User: The target is a peptidase from Bacteroidales, possibly a single domain of it, and the binder is a nanobody. What site does it cover?

Target: MISHLWKVTAKKAVGKVAKGMEVEVVKSGTTAKPVIKEIEEAFKRKYGISLISGCSLANFDMVEVK

Starting nanobody: QVQLQESGGGLVQAGGSLRLSCAASGIKGSIDVAAWYRQTPGKQRERIAIILSNGRTYYVDSVKGRFTISRDDAKNTMYLQMNSLIPEDTAVYYCNLLTFGRGSYDEFWGRGTQVTVSS

This is the structural model for those sequences.
Amino acid sequence: MISHLWKVTAKKAVGKVAKGMEVEVVKSGTTAKPVIKEIEEAFKRKYGISLISGCSLANFDMVEVK
Amino acid sequence: QVQLQESGGGLVQAGGSLRLSCAASGIKGSIDVAAWYRQTPGKQRERIAIILSNGRTYYVDSVKGRFTISRDDAKNTMYLQMNSLIPEDTAVYYCNLLTFGRGSYDEFWGRGTQVTVSS
Repeated sequence: MISHLWKVTAKKAVGKVAKGMEVEVVKSGTTAKPVIKEIEEAFKRKYGISLISGCSLANFDMVEVK
Repeated sequence: QVQLQESGGGLVQAGGSLRLSCAASGIKGSIDVAAWYRQTPGKQRERIAIILSNGRTYYVDSVKGRFTISRDDAKNTMYLQMNSLIPEDTAVYYCNLLTFGRGSYDEFWGRGTQVTVSS
């Protein structure tokens, strides 16, 4: 199973997330980009914070690490 | 100048254990992602374990349950504990580190350490 590593960066401050905060998401067996639930779990694990209700992917830049 | 040095490889009997270490020097800032790769002759290098900045880990199926990746950020050192080794684990093992910057990332590789598992 091939895994894909994504670097996810906040484009702007939203709730407790500061502009420029970074997390990583691993997607196994798919080339799909991270979804909001995966990003929230990554922020919670790394920083101990949750995303605001209704937070969208538009708040984040996502780059696959090749 | 960033340098990675793997250690802990060698010859071991099947069923045995080894612990690989990867010490990084010259890193400015923090290590964001660390991984172990392995390569056998005639095959492409395979990422077998990865540890994220949040501590989450992922493994390929062939090593899951037997290998454990860990990191000690105070020492800029990454580890791979390898248990229940089998001859198919014989390979050169490489450490790989990523550091994130503005809009990009830098990638660093060790020189590799040989692990040989005899039956």

Model: The site spans strands carrying the target's hydrophobic L5 and V26 and charged K7, E22 and E24, a helix bearing R45 and K46, and the terminal V65 and K66. The nanobody's CDR2 meets the strands and helix, CDR1 meets the strands, and CDR3 reaches from the strands to the terminus. Numbering is sequential along each chain, not an antibody scheme.

All structures and outcomes here come from prediction, with nothing measured in an experiment. Each candidate is built on and compared with the template, the best design so far.

User: What does N54->R do in CDR2?

Model: It is predicted to bind far more weakly. N54 rests against target R45 and K46, and its backbone hydrogen-bonds to R45. With arginine, the nanobody cannot be placed reliably. A long, positive side chain is probably unwelcome beside two positive target residues.

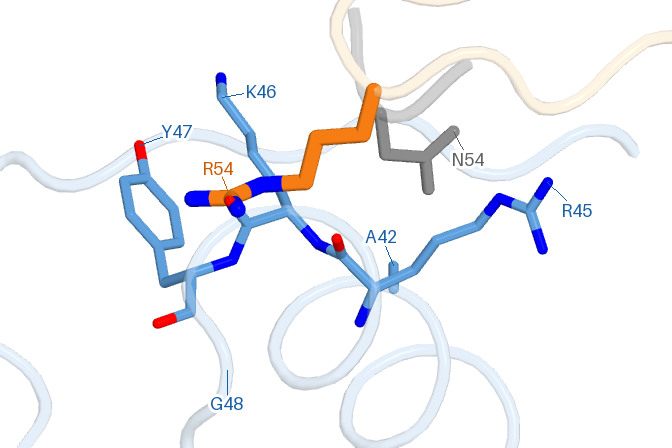
N54->R overlaid on the earlier pose near target R45 and K46, with the old side chain gray, the new one orange and target residues blue. Dashes in these pictures mark polar contacts in a single prediction; the description keeps to bonds found in a majority of the models.

User: And N54->D?

Model: This candidate is predicted to bind more tightly and becomes the template. Aspartate still lies against target R45 and K46, though the backbone hydrogen bond goes, as do binder R47's bond to the target S3 side chain and binder I50's contact with target L5. A negative charge beside the basic helix plausibly outweighs those losses.

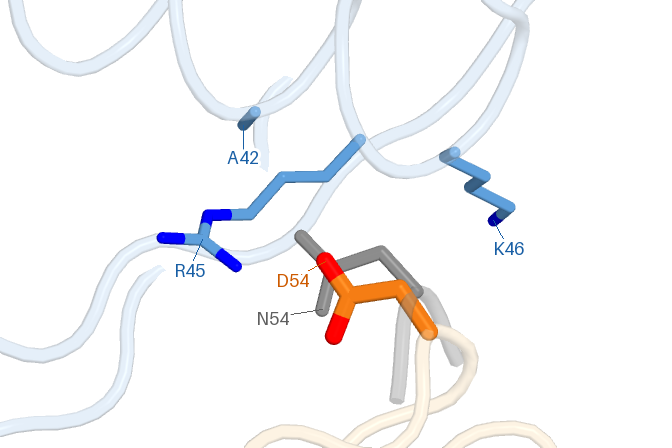
N54->D beside target A42, R45 and K46.

User: What about E107->Q in CDR3?

Model: It is predicted to bind more weakly, so the template stays. E107 has no lasting target contact, whereas glutamine hydrogen-bonds to the backbone of target K66. Meanwhile, binder V33 loses its packing against target L5, which may cost more than the new bond provides.

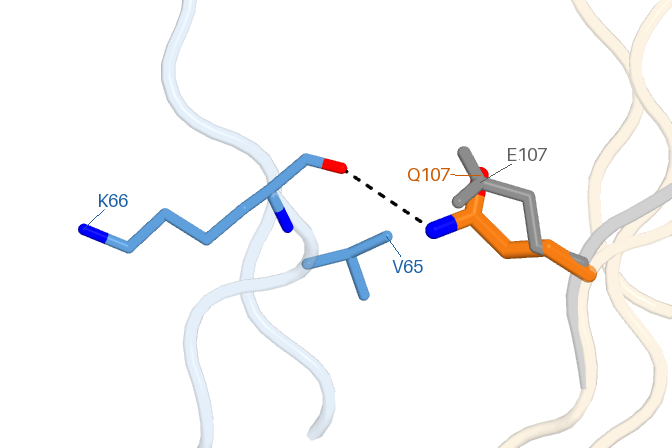
E107->Q near target V65 and K66.

User: What if E107->Q comes with R56->F in CDR2?

Model: The pair is predicted to bind more tightly, and both substitutions enter the template. R56 hydrogen-bonds to the backbone of target E24 but presses its positive charge against target R45. Phenylalanine keeps the packing on R45 without that repulsion. Q107 again bonds to target K66. Binder R47 regains its bond to target S3 and binder I50 meets target V26, while binder S104 loses a backbone bond to target K7.

Since E107->Q alone is unfavorable, the gain points to R56->F, probably through relief of the charge conflict.

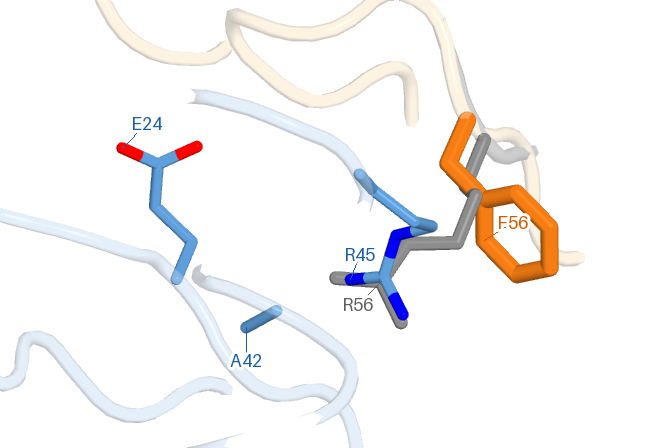
R56->F with target E24, A42 and R45.

User: How does D54->K fare with G103->F in CDR3?

Model: This candidate is predicted to bind far more weakly and is dropped. In the template, D54 forms a salt bridge with target R45 and packs against R45 and K46; lysine keeps only the K46 contact. Binder S53 also loses its bonds to target E24, and binder L52 leaves target V26.

Where G103 only grazes target K7, phenylalanine reaches target T9 and D61, and CDR3 gains backbone bonds to K7. Disruption of CDR2 seems to dominate, although the two substitutions are not separated.

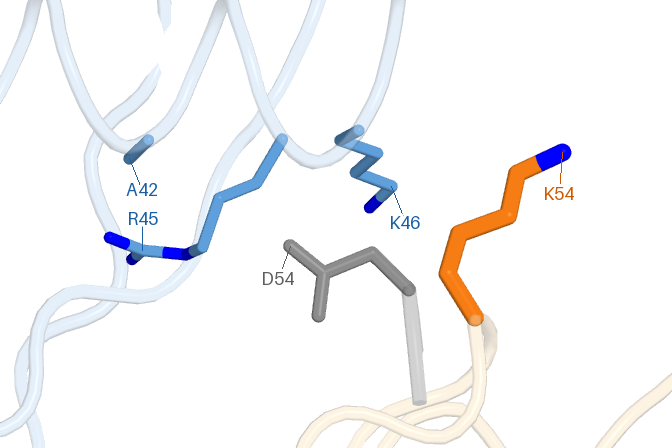
D54->K beside target A42, R45 and K46.

User: What happens with S53->R in CDR2?

Model: The nanobody is predicted to bind more weakly, so serine stays. S53 hydrogen-bonds to target E24 through both backbone and side chain, and also to target K46. Arginine holds no stable contact, and binder V33 and L52 lose packing on target E24 and V26, respectively. Binder F56 gains contact with V26, but binder D54 ends up near the like-charged E24. The spot apparently suits a small hydroxyl group better than a long cation.

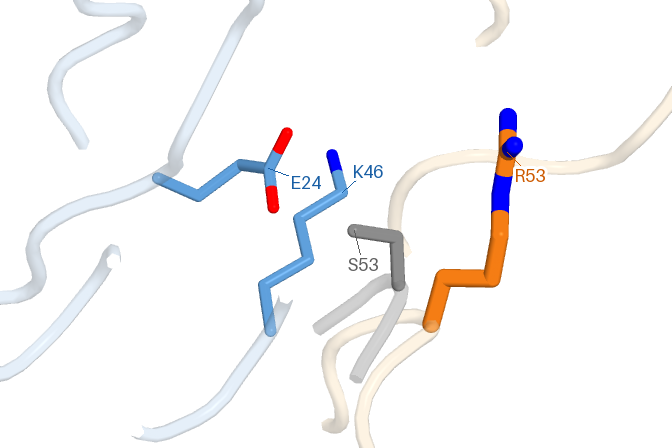
S53->R with target E24 and K46.

User: And S104->W in CDR3?

Model: Predicted binding is about the same, and the template is kept. Serine and tryptophan both merely brush target K7, so the large ring seems to find nothing to settle against.

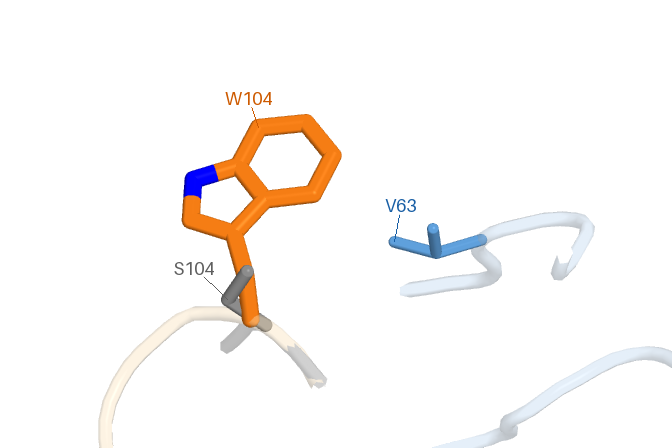
S104->W near target V63.

User: What about L52->H in CDR2 together with F100->D in CDR3?

Model: That combination is predicted to bind far more weakly, and neither change is kept. L52 packs against target E24 and V26, and F100 against target K7, E22 and E24. The candidate has no dependable placement, so its contacts are unknown. Making both hydrophobic side chains polar probably removes useful packing, but the blame cannot be divided.

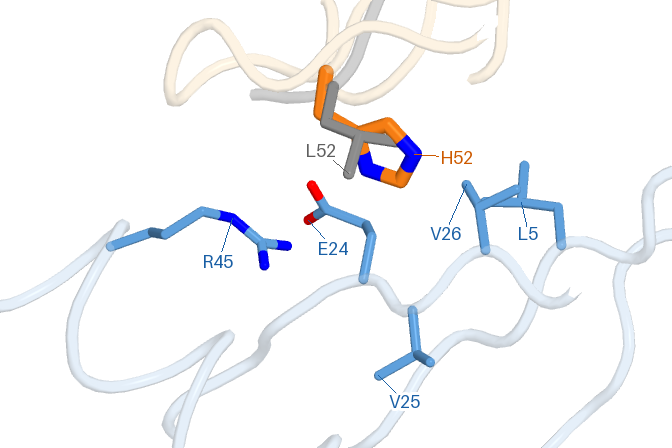
L52->H overlaid on the earlier pose near target L5, E24, V26 and R45.

User: How does F100->L do alone?

Model: It is predicted to bind more weakly, so phenylalanine remains. Leucine still touches target K7 and E24 but no longer reaches E22. Charged side chains have hydrocarbon stems, and a broad, flat ring may cover these better than leucine can.

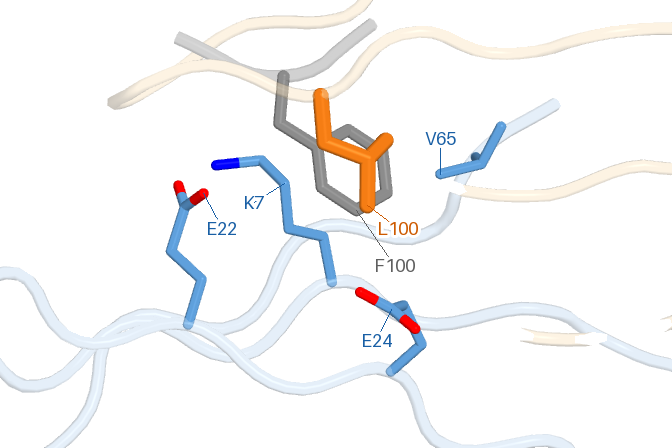
F100->L among target K7, E22, E24 and V65.

User: What does S104->D do?

Model: It leaves predicted binding essentially unchanged and is not adopted. Aspartate could in principle pair with target K7, but like serine it makes only glancing contact.

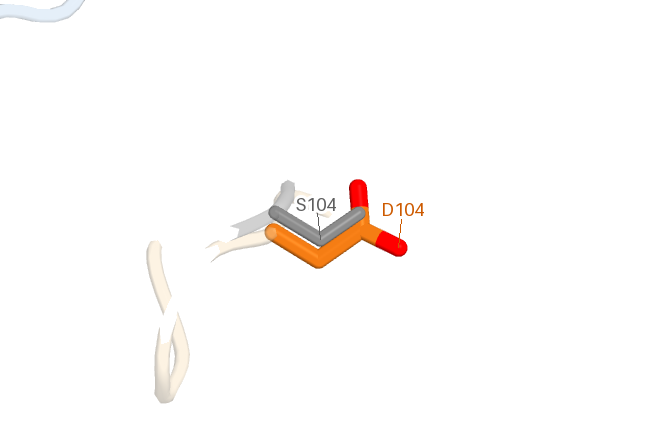
S104->D, with no target residue near enough to be drawn.

User: And D54->E with Y58->K, both in CDR2?

Model: This candidate is predicted to bind far more weakly, and the template stands. D54 has its salt bridge to target R45, and Y58 lies against target V26; after the substitutions, no trustworthy pose emerges. Glutamate keeps the charge but lengthens the reach, while lysine replaces an aromatic ring with a charge beside a hydrophobic residue. Either or both could be responsible.

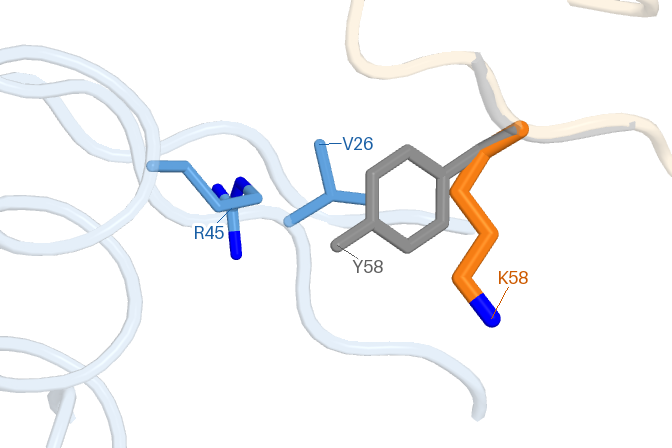
Y58->K overlaid on the earlier pose near target V26 and R45.

User: What about S104->R?

Model: It is predicted to bind about as tightly as the template, which stays. Arginine, like serine, hardly meets target K7. With aromatic, acidic and basic replacements all neutral, this side chain appears to contribute little.

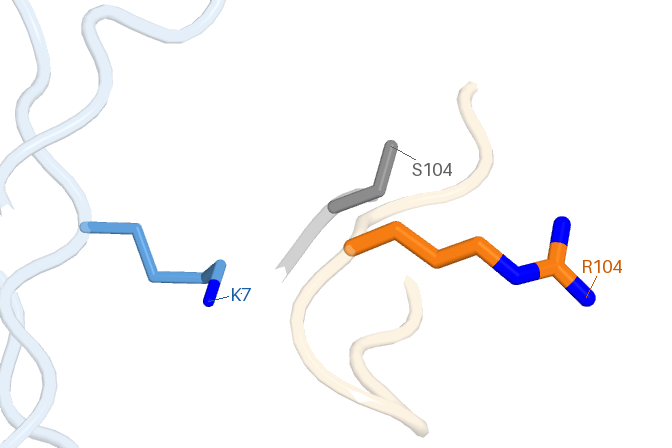
S104->R near target K7.

User: How does L98->I in CDR3 fare?

Model: The candidate is predicted to bind more tightly and becomes the template. Both isomers pack against target V65, but with isoleucine the backbones of binder G101 and S104 gain hydrogen bonds to target K7. Isoleucine branches closer to the backbone, which may steer the loop into a shape that suits the lysine.

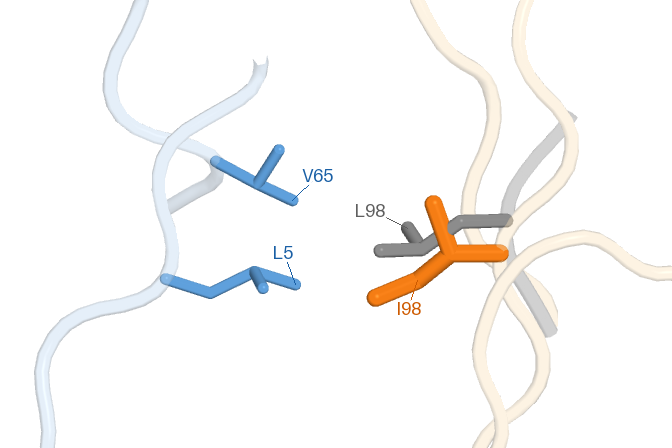
L98->I with target L5 and V65.

User: What happens with D32->G in CDR1 plus S104->G?

Model: Together they are predicted to bind more tightly, and both are carried forward. D32 sits close to target E24, acid beside acid, while glycine makes no steady contact. Position 104 keeps its backbone bond to target K7, which needs no side chain. Removing the repulsion is a plausible explanation, but neither substitution is tested alone.

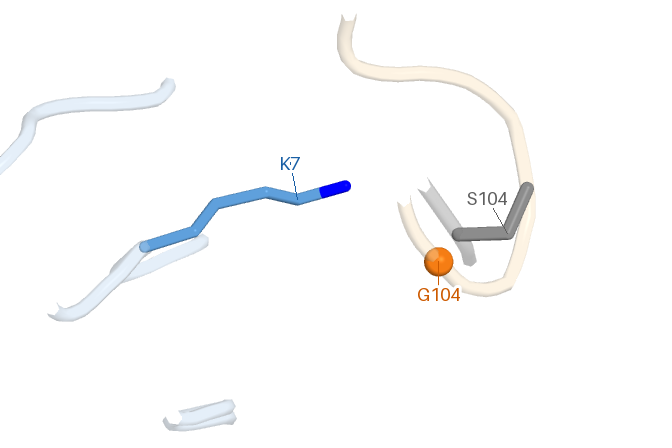
S104->G beside target K7.

User: And S30->R in CDR1?

Model: No real change in binding is predicted, so the template keeps serine. Neither side chain makes a persistent contact with the target, and the added charge apparently goes unused.

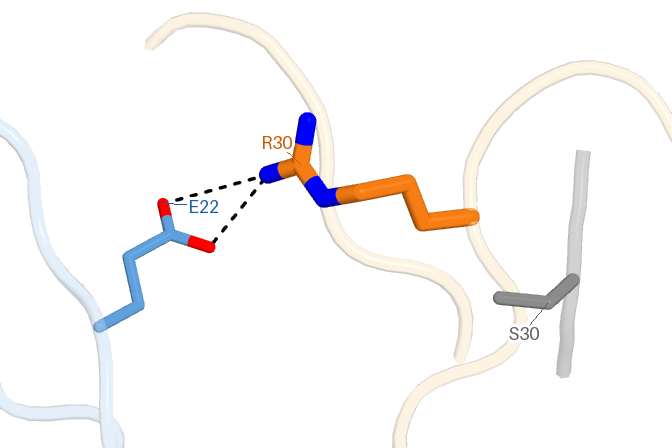
S30->R near target E22, with the old binder overlaid on the new pose.

User: What about V33->A in CDR1 with D54->N?

Model: The pair is predicted to bind far more weakly and is set aside. V33 packs against target L5 and E24, whereas alanine only skims L5. Asparagine stays against target R45 and K46 but cannot form the salt bridge, and binder F100 loses contact with target V65. The earlier comparison of asparagine and aspartate suggests that the lost charge matters; the smaller side chain at 33 may add to the cost.

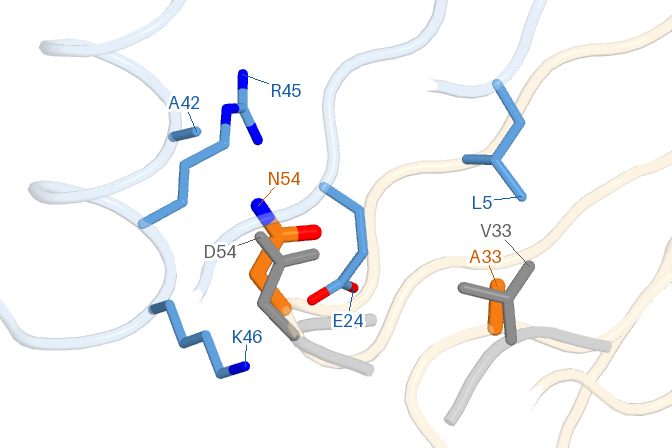
D54->N and V33->A with target L5, E24, R45 and K46.

User: How do I98->Y and F100->D do together?

Model: This candidate is predicted to bind far more weakly, leaving the template unchanged. Tyrosine keeps isoleucine's contact with target V65 and adds L5. Aspartate trades the phenyl ring's packing on target K7, E24 and V65 for a salt bridge with K7, while sitting near the negative E22.

Binder Y105 gains contacts with target K7 and E24 but loses its bond to the target K66 backbone, and binder G101 loses its bond to K7. The new contacts apparently fail to repay the lost ring and rearranged loop, though each substitution's share is unknown.

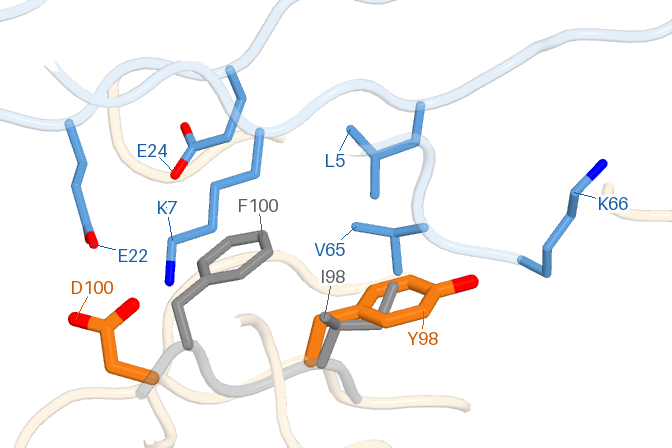
F100->D and I98->Y among target L5, K7, E22, E24, V65 and K66.

User: Which design is best overall?

Model: It is the template carrying D32->G, N54->D, R56->F, L98->I, S104->G and E107->Q. It is predicted to bind far more tightly than the starting nanobody, with a confidently modelled interface.

Final nanobody: QVQLQESGGGLVQAGGSLRLSCAASGIKGSIGVAAWYRQTPGKQRERIAIILSDGFTYYVDSVKGRFTISRDDAKNTMYLQMNSLIPEDTAVYYCNLITFGRGGYDQFWGRGTQVTVSS

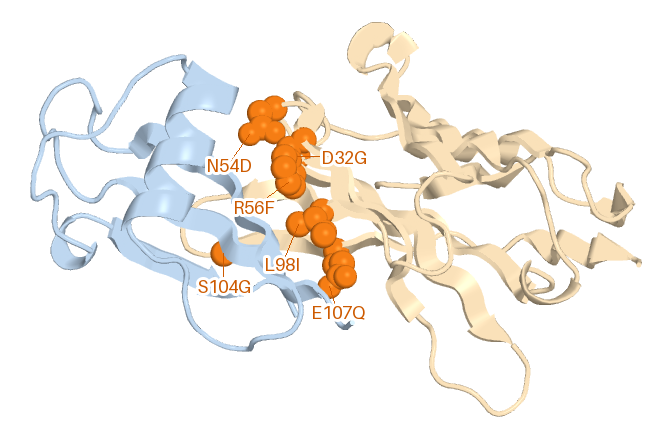
The final complex, with the target pale blue, the binder pale orange and side chains that differ from the start as orange spheres.

User: What does this target want from a binder?

Model: Facing target R45 and K46, the predictions favor a short acid at binder position 54 and an uncharged aromatic at 56. At 53 they favor a small hydrogen-bonding serine that links target E24 and K46. Binder V33, I50, L52 and Y58 cover the strands around target L5, E24 and V26 with hydrophobic or aromatic side chains, and framework R47 bonds to target S3, although none of these is varied alone.

In CDR3, the predictions favor isoleucine at 98 against target V65 and phenylalanine at 100 across target K7, E24 and V65. The backbones of binder G101 and G104 hold K7, while binder Y105 engages the target's terminus.

They disfavor positive charge at binder positions 53, 54 and 56 and leucine in place of the ring at 100. Less certainly, because the evidence comes from paired substitutions, they disfavor an acid at 32 or 100 and smaller or more polar residues in the hydrophobic contacts. Extra bulk or charge at 30 or 104 is expected to gain little.